Computed interface trials of a nanobody against a bacterial DUF5615 domain-containing protein

The target was a DUF5615 domain-containing protein from Bacteria; the chain shown may be one domain of it. Its sequence was: MRILTNENIPTAAVEALRSAGHDVVAVGAVARGSSDKMVLQLAVQENRLLLTFDKDFGELAFGDLHATAGVILLRISARSPSAVADMVVRAIARRDDWGGHFSVIDDTQTRMTALPKRG

The binder was a nanobody (VHH) of 122 residues, numbered sequentially along the chain. Its starting sequence was: QVQLQESGGGLVQAGGSLRLSCAASGNIFRLVFSGWYRQAPGKERELVAGIVSRGFTDYADSVKGRFTISRDNAKNTVYLQMNSLKPEDTAVYYCAVLASLRTSSRRLEPYWGQGTQVTVSS

Predicted structure:
């Protein structure tokens, strides 16, 4: 998968995703404090799945920005970087249909909602 | 490797203007984001302005209306026009880019400049 992570995704999770074969760009590596709109615009421009803990991306993803590669919101209870890394790698590997969806991953399930398509 | 060279910093009186330049050189395949960051003594580095390759720009609230980011794709150069400068704009300014090289991996990686000092006197 081609993935973009925002600044609150642990480095250990980014490295684990890369070790699992994903092409990952970490926004924290280039721009701490970038606006949520800039982060989503970069993900859309680069056709990357956005991975985040930040629920505010839900409103943006369903708004004027066409997040066609998809958005994953993590709502997991894991607290350590290594626990987050393990959970994320396993969760992403379970499916290949993340594109075009706003997906919420919590400790028990994944909920997926199709994003609007705008012409 | 990508090398970033910032220029245009210096000492200026409040109300004045400066134009920063950041020239990116190296075996660049794609440059997808350019940003200007600043760090004042004792403070964390903050994004001042960013531009993605498709043209979307964003600015810190403290500089909106005074600073303008732009780029020259032919020269792989990003600019920061800083007008109506205030003493609180005093900082080391860094450019950063997200770019890939003309190598087999073509992975997007961050590259940072070494910084240029901007000092605004009252």
């Amino acid at each position: 998968m081609r993935i973009l992570t925002n600044e609150n995704i642990p480095t250990a999770a980014v490295e684990a995703l890369r070790s699992a074969g994903h092409d990952v760009v970490a926004v924290g590596a280039v721009a701490r404090g970038s606006s949520d709109k800039m982060v989503l615009q970069l993900a859309v421009q680069e056709n990357r799945l956005l991975l985040t803990f930040d629920k505010d991306f839900g409103e943006l993803a369903f708004g004027d920005l066409h997040a066609t590669a998809g958005v994953i919101l993590l709502r997991i209870s894991a607290r350590s970087p290594s626990a987050v890394a393990d959970m994320v790698v396993r969760a992403i590997a379970r499916r290949d249909d993340w594109g075009g969806h706003f997906s919420v991953i919590d400790d028990t399930q994944t909920r997926m909602t199709a994003l609007p398509k705008r012409g | 490797q990508v090398q970033l060279q910032e220029s245009g910093g210096g000492l200026v009186q409040a109300g004045g203007s400066l134009r920063l330049s950041c020239a990116a050189s190296g075996n660049i395949f794609r440059l997808v984001f350019s940003g200007w960051y600043r760090q004042a003594p004792g403070k964390e580095r903050e994004l001042v302005a960013g531009i993605v390759s498709r043209g979307f720009t964003d600015y810190a609230d403290s500089v909106k209306g005074r600073f303008t980011i732009s780029r020259d794709n032919a020269k792989n150069t990003v600019y920061l026009q800083m007008n109506s400068l205030k003493p609180e704009d005093t900082a080391v300014y860094y450019c950063a880019v997200l770019a890939s090289l003309r190598t087999s991996s073509r992975r997007l990686e961050p590259y940072w400049g070494q910084g240029t000092q901007v000092t605004v006197s009252s």

The site on the target combined a greasy patch with a polar, charged rim. V25, A29, V30, A31, M38 and L42 supplied most of the nonpolar surface. S34 and S35 lay in a loop beside it, Q41, Q45 and E46 lined a helix, and R2, R18 and R48 added positive charge nearby. In the starting model, CDR1 and CDR2 of the binder lay along the helix and the loop, while CDR3 covered V25, A29 and V30.

Structures and outcomes alike were computed, not measured: each effect was read from how a structure prediction model scored the interface before and after the edit. Each trial was compared with the template, meaning the best design so far, which at first was the starting design.

Trial 1. I51V, S53N and D58Y, all in CDR2, were made together, and the variant came out far behind the template in the prediction. In the template, I51 only grazed target M38, S53 hydrogen-bonded to Q45 through both backbone and side chain, and D58 hydrogen-bonded to S35 and packed against M38. The model gave no reliable placement for the variant, so its new contacts could not be read. The loss of the acid at 58 may have contributed, but the three edits could not be separated. The template was unchanged.

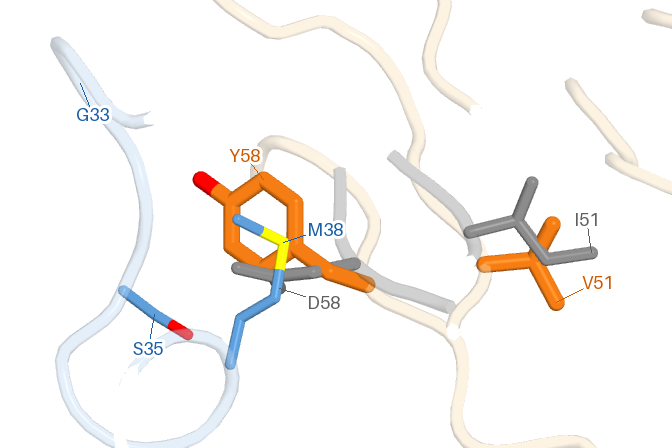
I51V and D58Y in close-up, with the old side chains gray, the new ones orange and target residues G33, S35 and M38 blue. The close-ups each come from a single predicted structure, whose polar contacts are dashed; some don't hold up in repeat predictions, and the text doesn't count them.

Trial 2. The edits were V32Y in CDR1, D58S in CDR2 and L98I in CDR3; the modelled interaction became far weaker. V32 had packed on target E46 and made a backbone hydrogen bond to Q45, D58 had bonded to S35, and L98 had packed on V25 and V30. Again no dependable pose emerged. Serine is shorter than aspartate and uncharged, which may have cost the contact with S35, though the blame could not be assigned among three edits. The template stayed as it was.

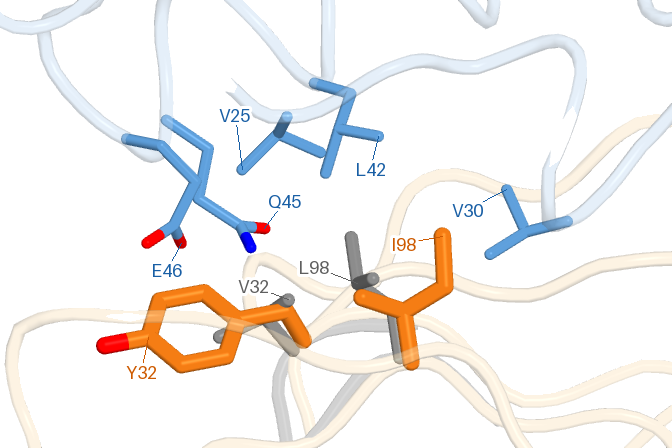
V32Y and L98I, with the variant laid onto the earlier design's pose, beside target residues V25, V30, L42, Q45 and E46.

Trial 3. S53H was combined with two CDR3 edits, L108V and P110T, and the result was level with the template in the prediction. H53 kept the backbone hydrogen bond to target Q45 but not the side-chain one. V108 still packed on V25, as L108 had, and T110 held V30 while giving up A29. V32 also lost its backbone bond to Q45. The changes were probably tolerated because much of the nonpolar contact survived. None of the three was carried forward.

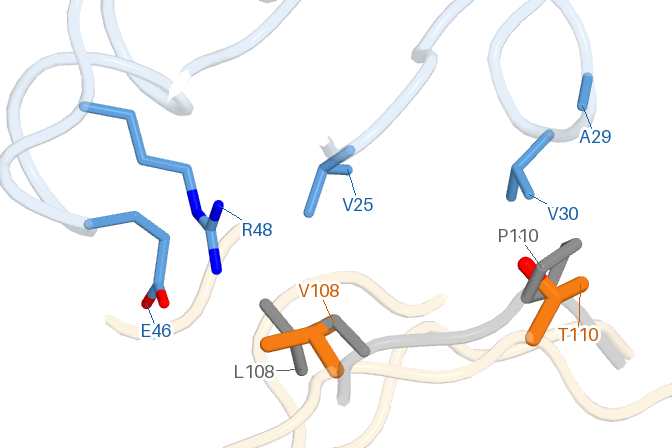
L108V and P110T in close-up, with target residues V25, A29, V30, E46 and R48.

Trial 4. R54H, a single edit in CDR2, also came out level with the template in the prediction. Both R54 and H54 made a backbone hydrogen bond to target Q45 and packed against that residue. The likely reason for the small effect is that the backbone bond does not depend on the side chain. R54 remained in the template.

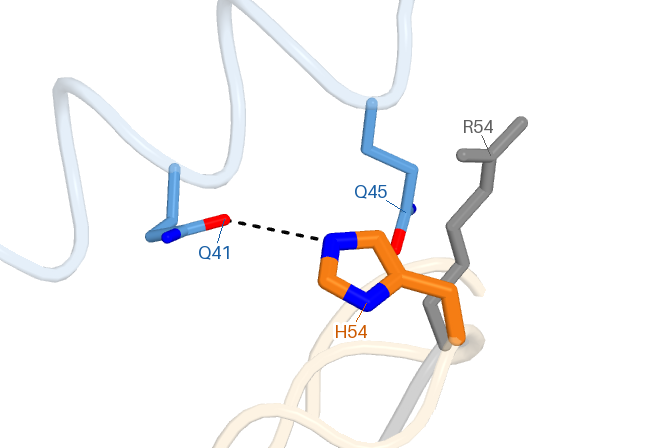
R54H in close-up, with target residues Q41 and Q45.

Trial 5. V32K and F33Y in CDR1 were joined by D58H in CDR2, and the variant fell far behind in the prediction. V32 had rested on target E46, F33 had packed on A31 and M38, and D58 had bonded to S35. The altered interface was not modelled with confidence. Tyrosine at 33 would bring a polar hydroxyl towards a nonpolar area, a possible but unproven source of trouble, since all three edits came together. The template did not change.

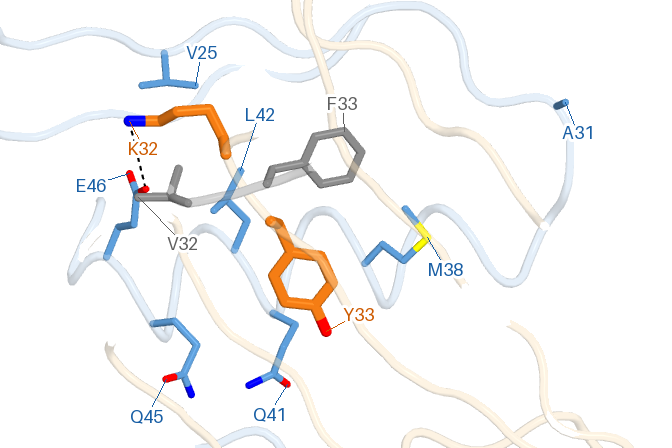
V32K and F33Y in close-up, with target residues V25, A31, M38, Q41, L42, Q45 and E46.

Trial 6. With I51L in CDR2 and R107Y in CDR3, the modelled interaction was plainly weaker than the template's. L51 grazed target M38 just as I51 had. R107 had sat near the like-charged R18; Y107 instead made only slight contact with D23. Elsewhere, V32 gained packing on L42, but R30 came close to R2. That new proximity of two positive charges may have offset any relief at R18, although the contacts do not settle the matter. Neither edit was kept.

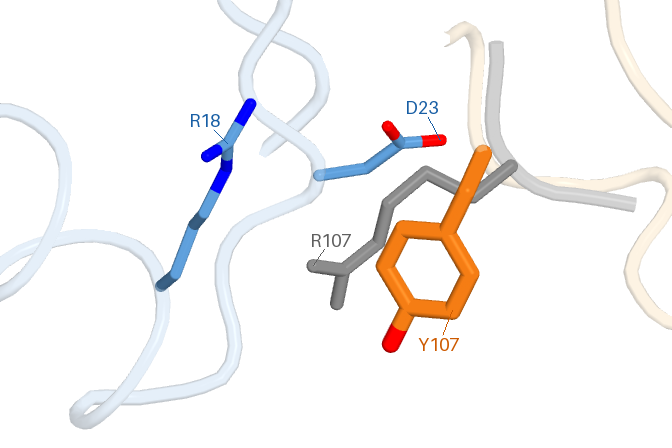
R107Y in close-up, with target residues R18 and D23.

Trial 7. I51N and D58E, both in CDR2, left the prediction about level with the template. N51 touched target M38 as lightly as I51 had. E58 kept the hydrogen bond to S35 and the packing on M38, and added a bond to the backbone of S35. L98 gained contact with L42, while V32 lost its backbone bond to Q45. Glutamate probably served here because it retains aspartate's negative charge. The template kept I51 and D58.

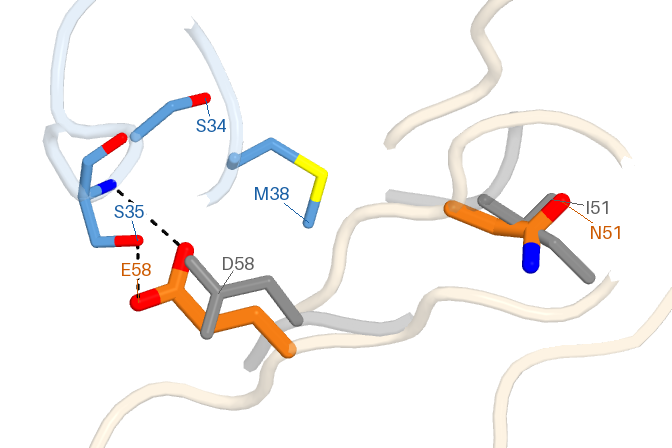
I51N and D58E in close-up, with target residues S34, S35 and M38.

Trial 8. F33K, V52Y and R107D changed one residue in each CDR, and the variant came out far behind the template in the prediction. F33 had packed on target A31 and M38, V52 had covered L42 and Q45, and R107 had lain near R18. No trustworthy pose was returned. Placing a charged lysine where phenylalanine met nonpolar surface is a plausible cause, but the trial did not isolate it. The template was retained.

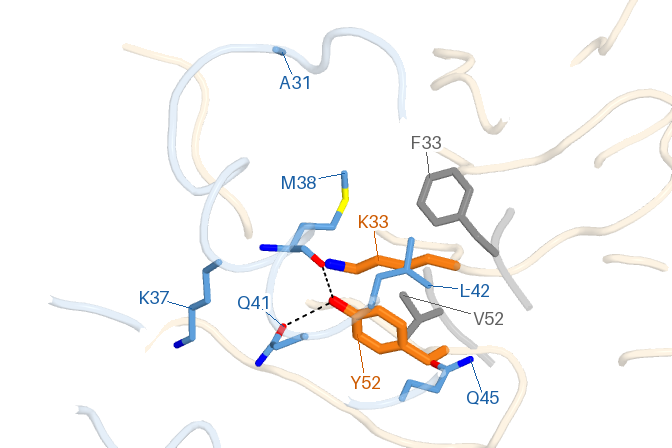
F33K and V52Y in close-up, with target residues A31, K37, M38, Q41, L42 and Q45.

Trial 9. V52L and R54H, both in CDR2, were made together and came out ahead of the template in the prediction. L52 packed on target M38, Q41 and L42, whereas V52 had packed on L42 and Q45. H54 kept the backbone bond to Q45 and the packing there. Because R54H alone had been level, V52L was the likelier source of the gain, perhaps through leucine's larger nonpolar side chain, though a joint effect was not excluded. Both edits entered the template.

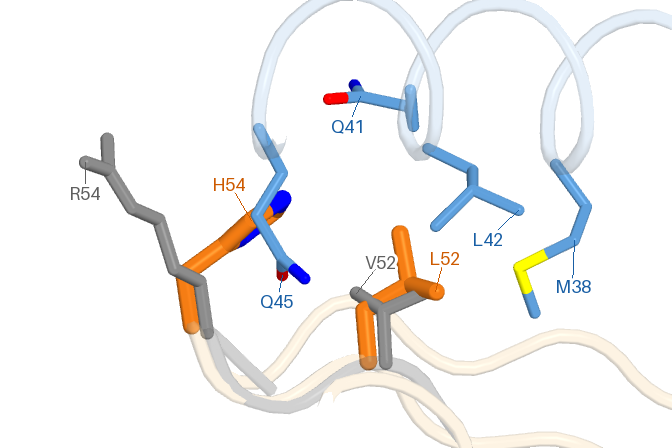
V52L and R54H in close-up, with target residues M38, Q41, L42 and Q45.

Trial 10. L108S, a lone edit in CDR3, put the variant ahead of the template in the prediction. L108 had packed on target V25; S108 made only light contact with V25, E46 and R48. Meanwhile R106 gained a backbone hydrogen bond to R2, despite the like charges now close together, and W112 gained a bond to the backbone of A29. R107 no longer crowded R18. The new hydrogen bonds may have repaid the lost nonpolar contact. S108 joined the template.

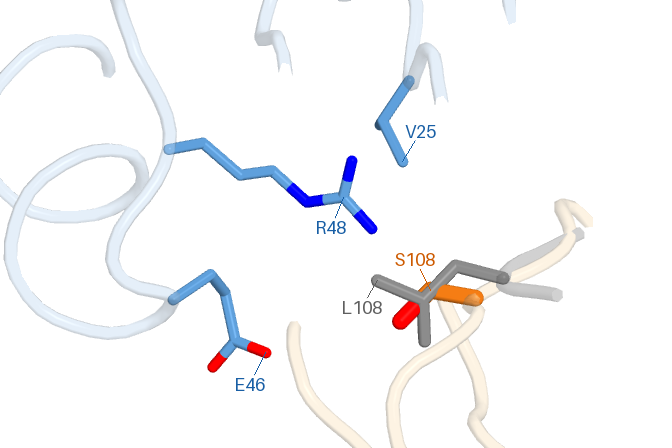
L108S in close-up, with target residues V25, E46 and R48.

Trial 11. For S53A in CDR2, made alone, the prediction was level with the template. The side-chain hydrogen bond to target Q45 disappeared, while the backbone bond to the same residue remained. This suggests that the serine hydroxyl contributed little overall. S53 stayed in the template.

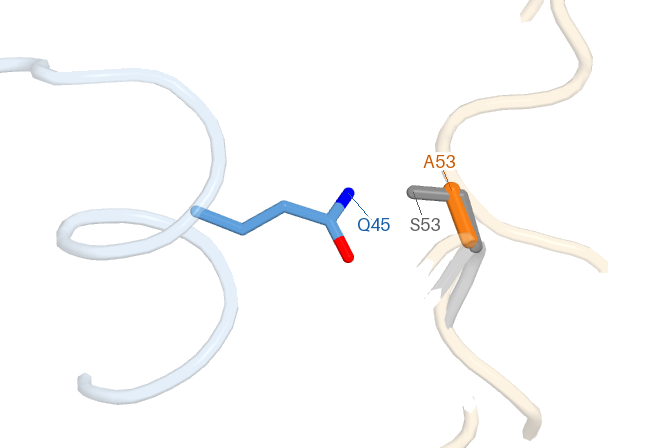
S53A in close-up, with target residue Q45.

Trial 12. L52F was tested alone in CDR2, and the modelled interaction became far weaker. L52 had packed on target M38, Q41 and L42; the phenylalanine variant had no confidently modelled interface to compare. Phenylalanine is bulkier and more rigid than leucine, and may not have fitted the same space. L52 was kept.

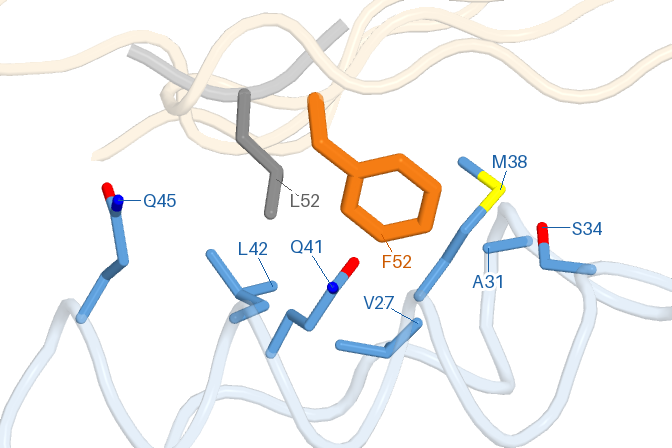
L52F in close-up, with target residues V27, A31, S34, M38, Q41, L42 and Q45.

Trial 13. R30Y and V32K in CDR1 and V97M in CDR3 together left the variant far behind the template in the prediction. Y30 gave up the salt bridge to target E46 and only brushed Q45 and E46. K32 formed its own salt bridge with E46 and kept its backbone bond to Q45, but also came near the like-charged R48. M97 touched V30 as lightly as V97 had. Y37 lost a bond to the backbone of R32, D58 one to the backbone of S35, and R106 its backbone bond to R2, while R107 returned to R18. One salt bridge had in effect replaced another, which may be why the new one brought no net benefit. The template was unchanged.

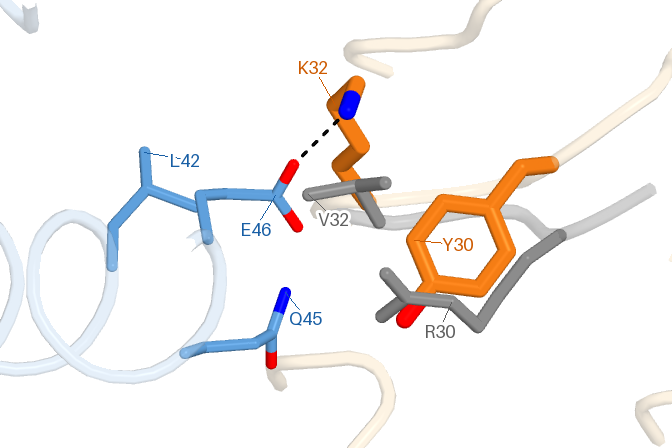
R30Y and V32K in close-up, with target residues L42, Q45 and E46.

Trial 14. L52S, again a single CDR2 edit, came out plainly behind the template in the prediction. The packing of L52 on target M38, Q41 and L42 gave way to a hydrogen bond between S52 and Q45. F33 gained contact with L42, but S53 lost its backbone bond to Q45; R106 also moved away from R2. The small polar serine probably could not replace leucine's nonpolar contact. L52 remained.

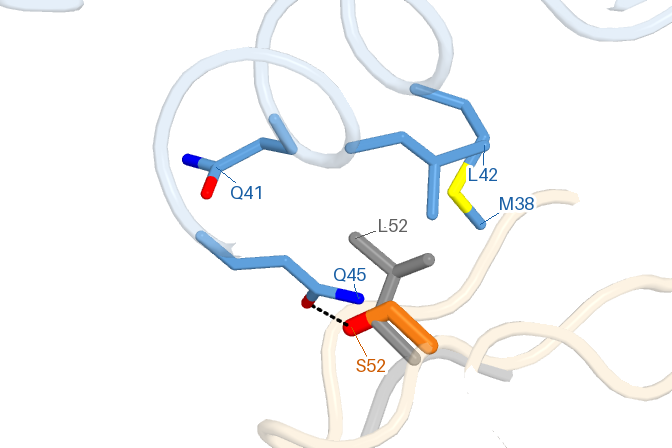
L52S in close-up, with target residues M38, Q41, L42 and Q45.

Trial 15. D58Y, now made without other edits, fell far behind the template in the prediction. D58 had hydrogen-bonded to the side chain and backbone of target S35 and packed on M38. Y58 packed on S34, S35 and M38 but made neither bond. F33 lost A31, Y37 its bond to the backbone of R32, and R106 its backbone bond to R2; S108 gained packing on V25, and R107 again neared R18. Aromatic contact apparently did not make up for the missing acid. D58 was retained.

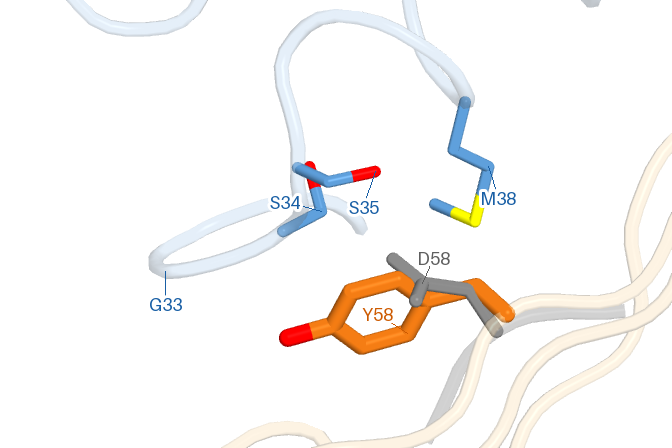
D58Y in close-up, with target residues G33, S34, S35 and M38.

Trial 16. L52M and H54G in CDR2 were combined with R106Q in CDR3, and the modelled interaction was far weaker. L52 had packed on target M38, Q41 and L42, H54 had packed on and bonded to Q45, and R106 had made a backbone bond to R2. The variant's pose was too uncertain to read. Glycine has no side chain to pack on Q45, which may have mattered, but the edits were not separated. None was adopted.

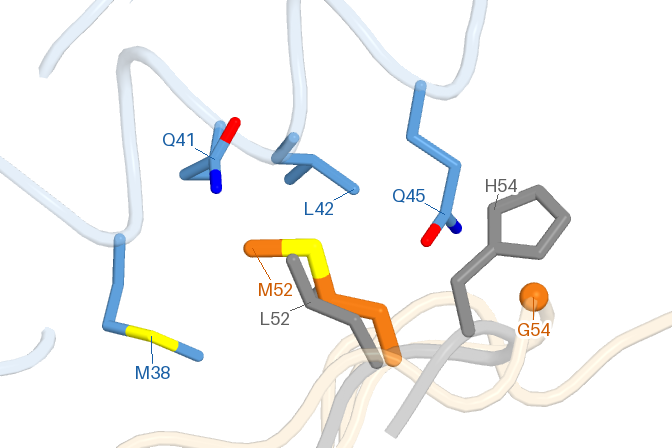
L52M and H54G in close-up, with target residues M38, Q41, L42 and Q45.

Trial 17. S53A and F56Q in CDR2, with S105P in CDR3, came out ahead of the template in the prediction. A53 kept the backbone bond to target Q45. Q56 packed on Q41 alone, whereas F56 had also covered K37 and M38. Neither S105 nor P105 made a steady contact. S53A had been level by itself, so the gain probably involved F56Q, S105P or the combination. Polar glutamine may suit the neighbourhood of Q41 and K37, but the contacts alone do not explain the gain. All three edits were carried forward.

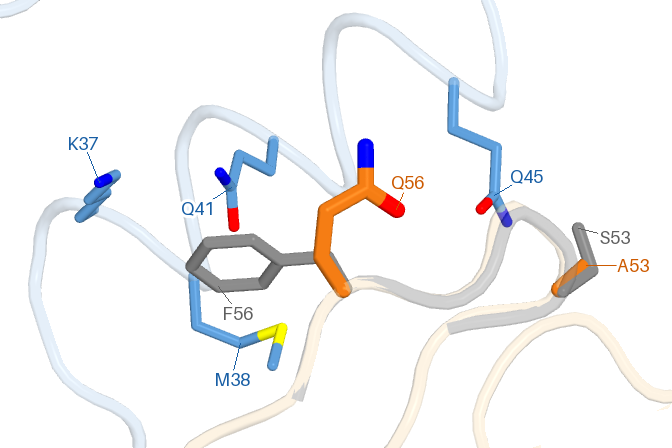
S53A and F56Q in close-up, with target residues K37, M38, Q41 and Q45.

The variant from trial 17 was the overall best, and it came out far ahead of the starting design in the prediction. It carried V52L, S53A, R54H, F56Q, S105P and L108S. Its sequence was: QVQLQESGGGLVQAGGSLRLSCAASGNIFRLVFSGWYRQAPGKERELVAGILAHGQTDYADSVKGRFTISRDNAKNTVYLQMNSLKPEDTAVYYCAVLASLRTSPRRSEPYWGQGTQVTVSS

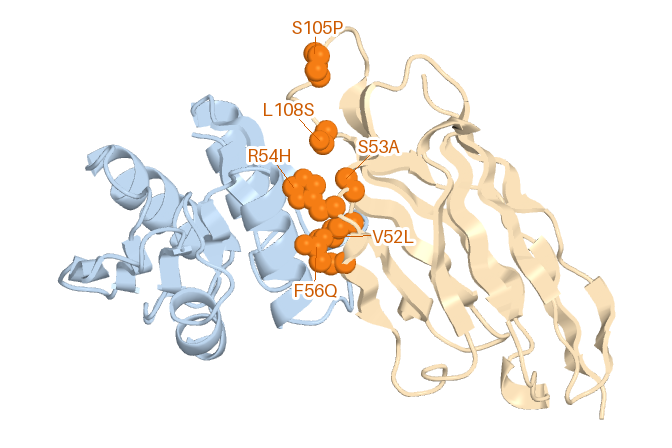
The whole final complex, with the target pale blue, the binder pale orange and the side chains that differ from the start shown as orange spheres.

For this target, the predictions favored a binder that set nonpolar side chains on the greasy patch and an acid beside S35. Position 58 gave the clearest lesson: aspartate bonded to S35, glutamate was tolerated alongside I51N, and tyrosine alone was strongly unfavorable. Serine and histidine there appeared only in mixed variants that fared badly.

Position 52 favored leucine, which packed on M38, Q41 and L42. Serine was worse and phenylalanine much worse; methionine and tyrosine failed in company, so their own effects remain uncertain. At 53 and 54, the backbone bonds to Q45 seemed to matter more than the exact side chain: alanine matched serine at 53, and histidine matched arginine at 54. At 56, glutamine was part of a favorable combination but was not tested alone.

In CDR1, the final model kept R30 paired with E46, V32 against E46 and F33 on V30 and A31. Every replacement at these positions came in a variant that fared far worse, always with other edits, so keeping them is the cautious choice. In CDR3, L98 and P110 covered V25, A29 and V30, and serine at 108 was favored over leucine. Y37, L47 and W112 supplied framework contacts that were never edited. The main things to avoid were a bulky aromatic at 52 or 58, the loss of the acid at 58, and the assumption that one added polar bond or salt bridge would repay disrupted contacts elsewhere.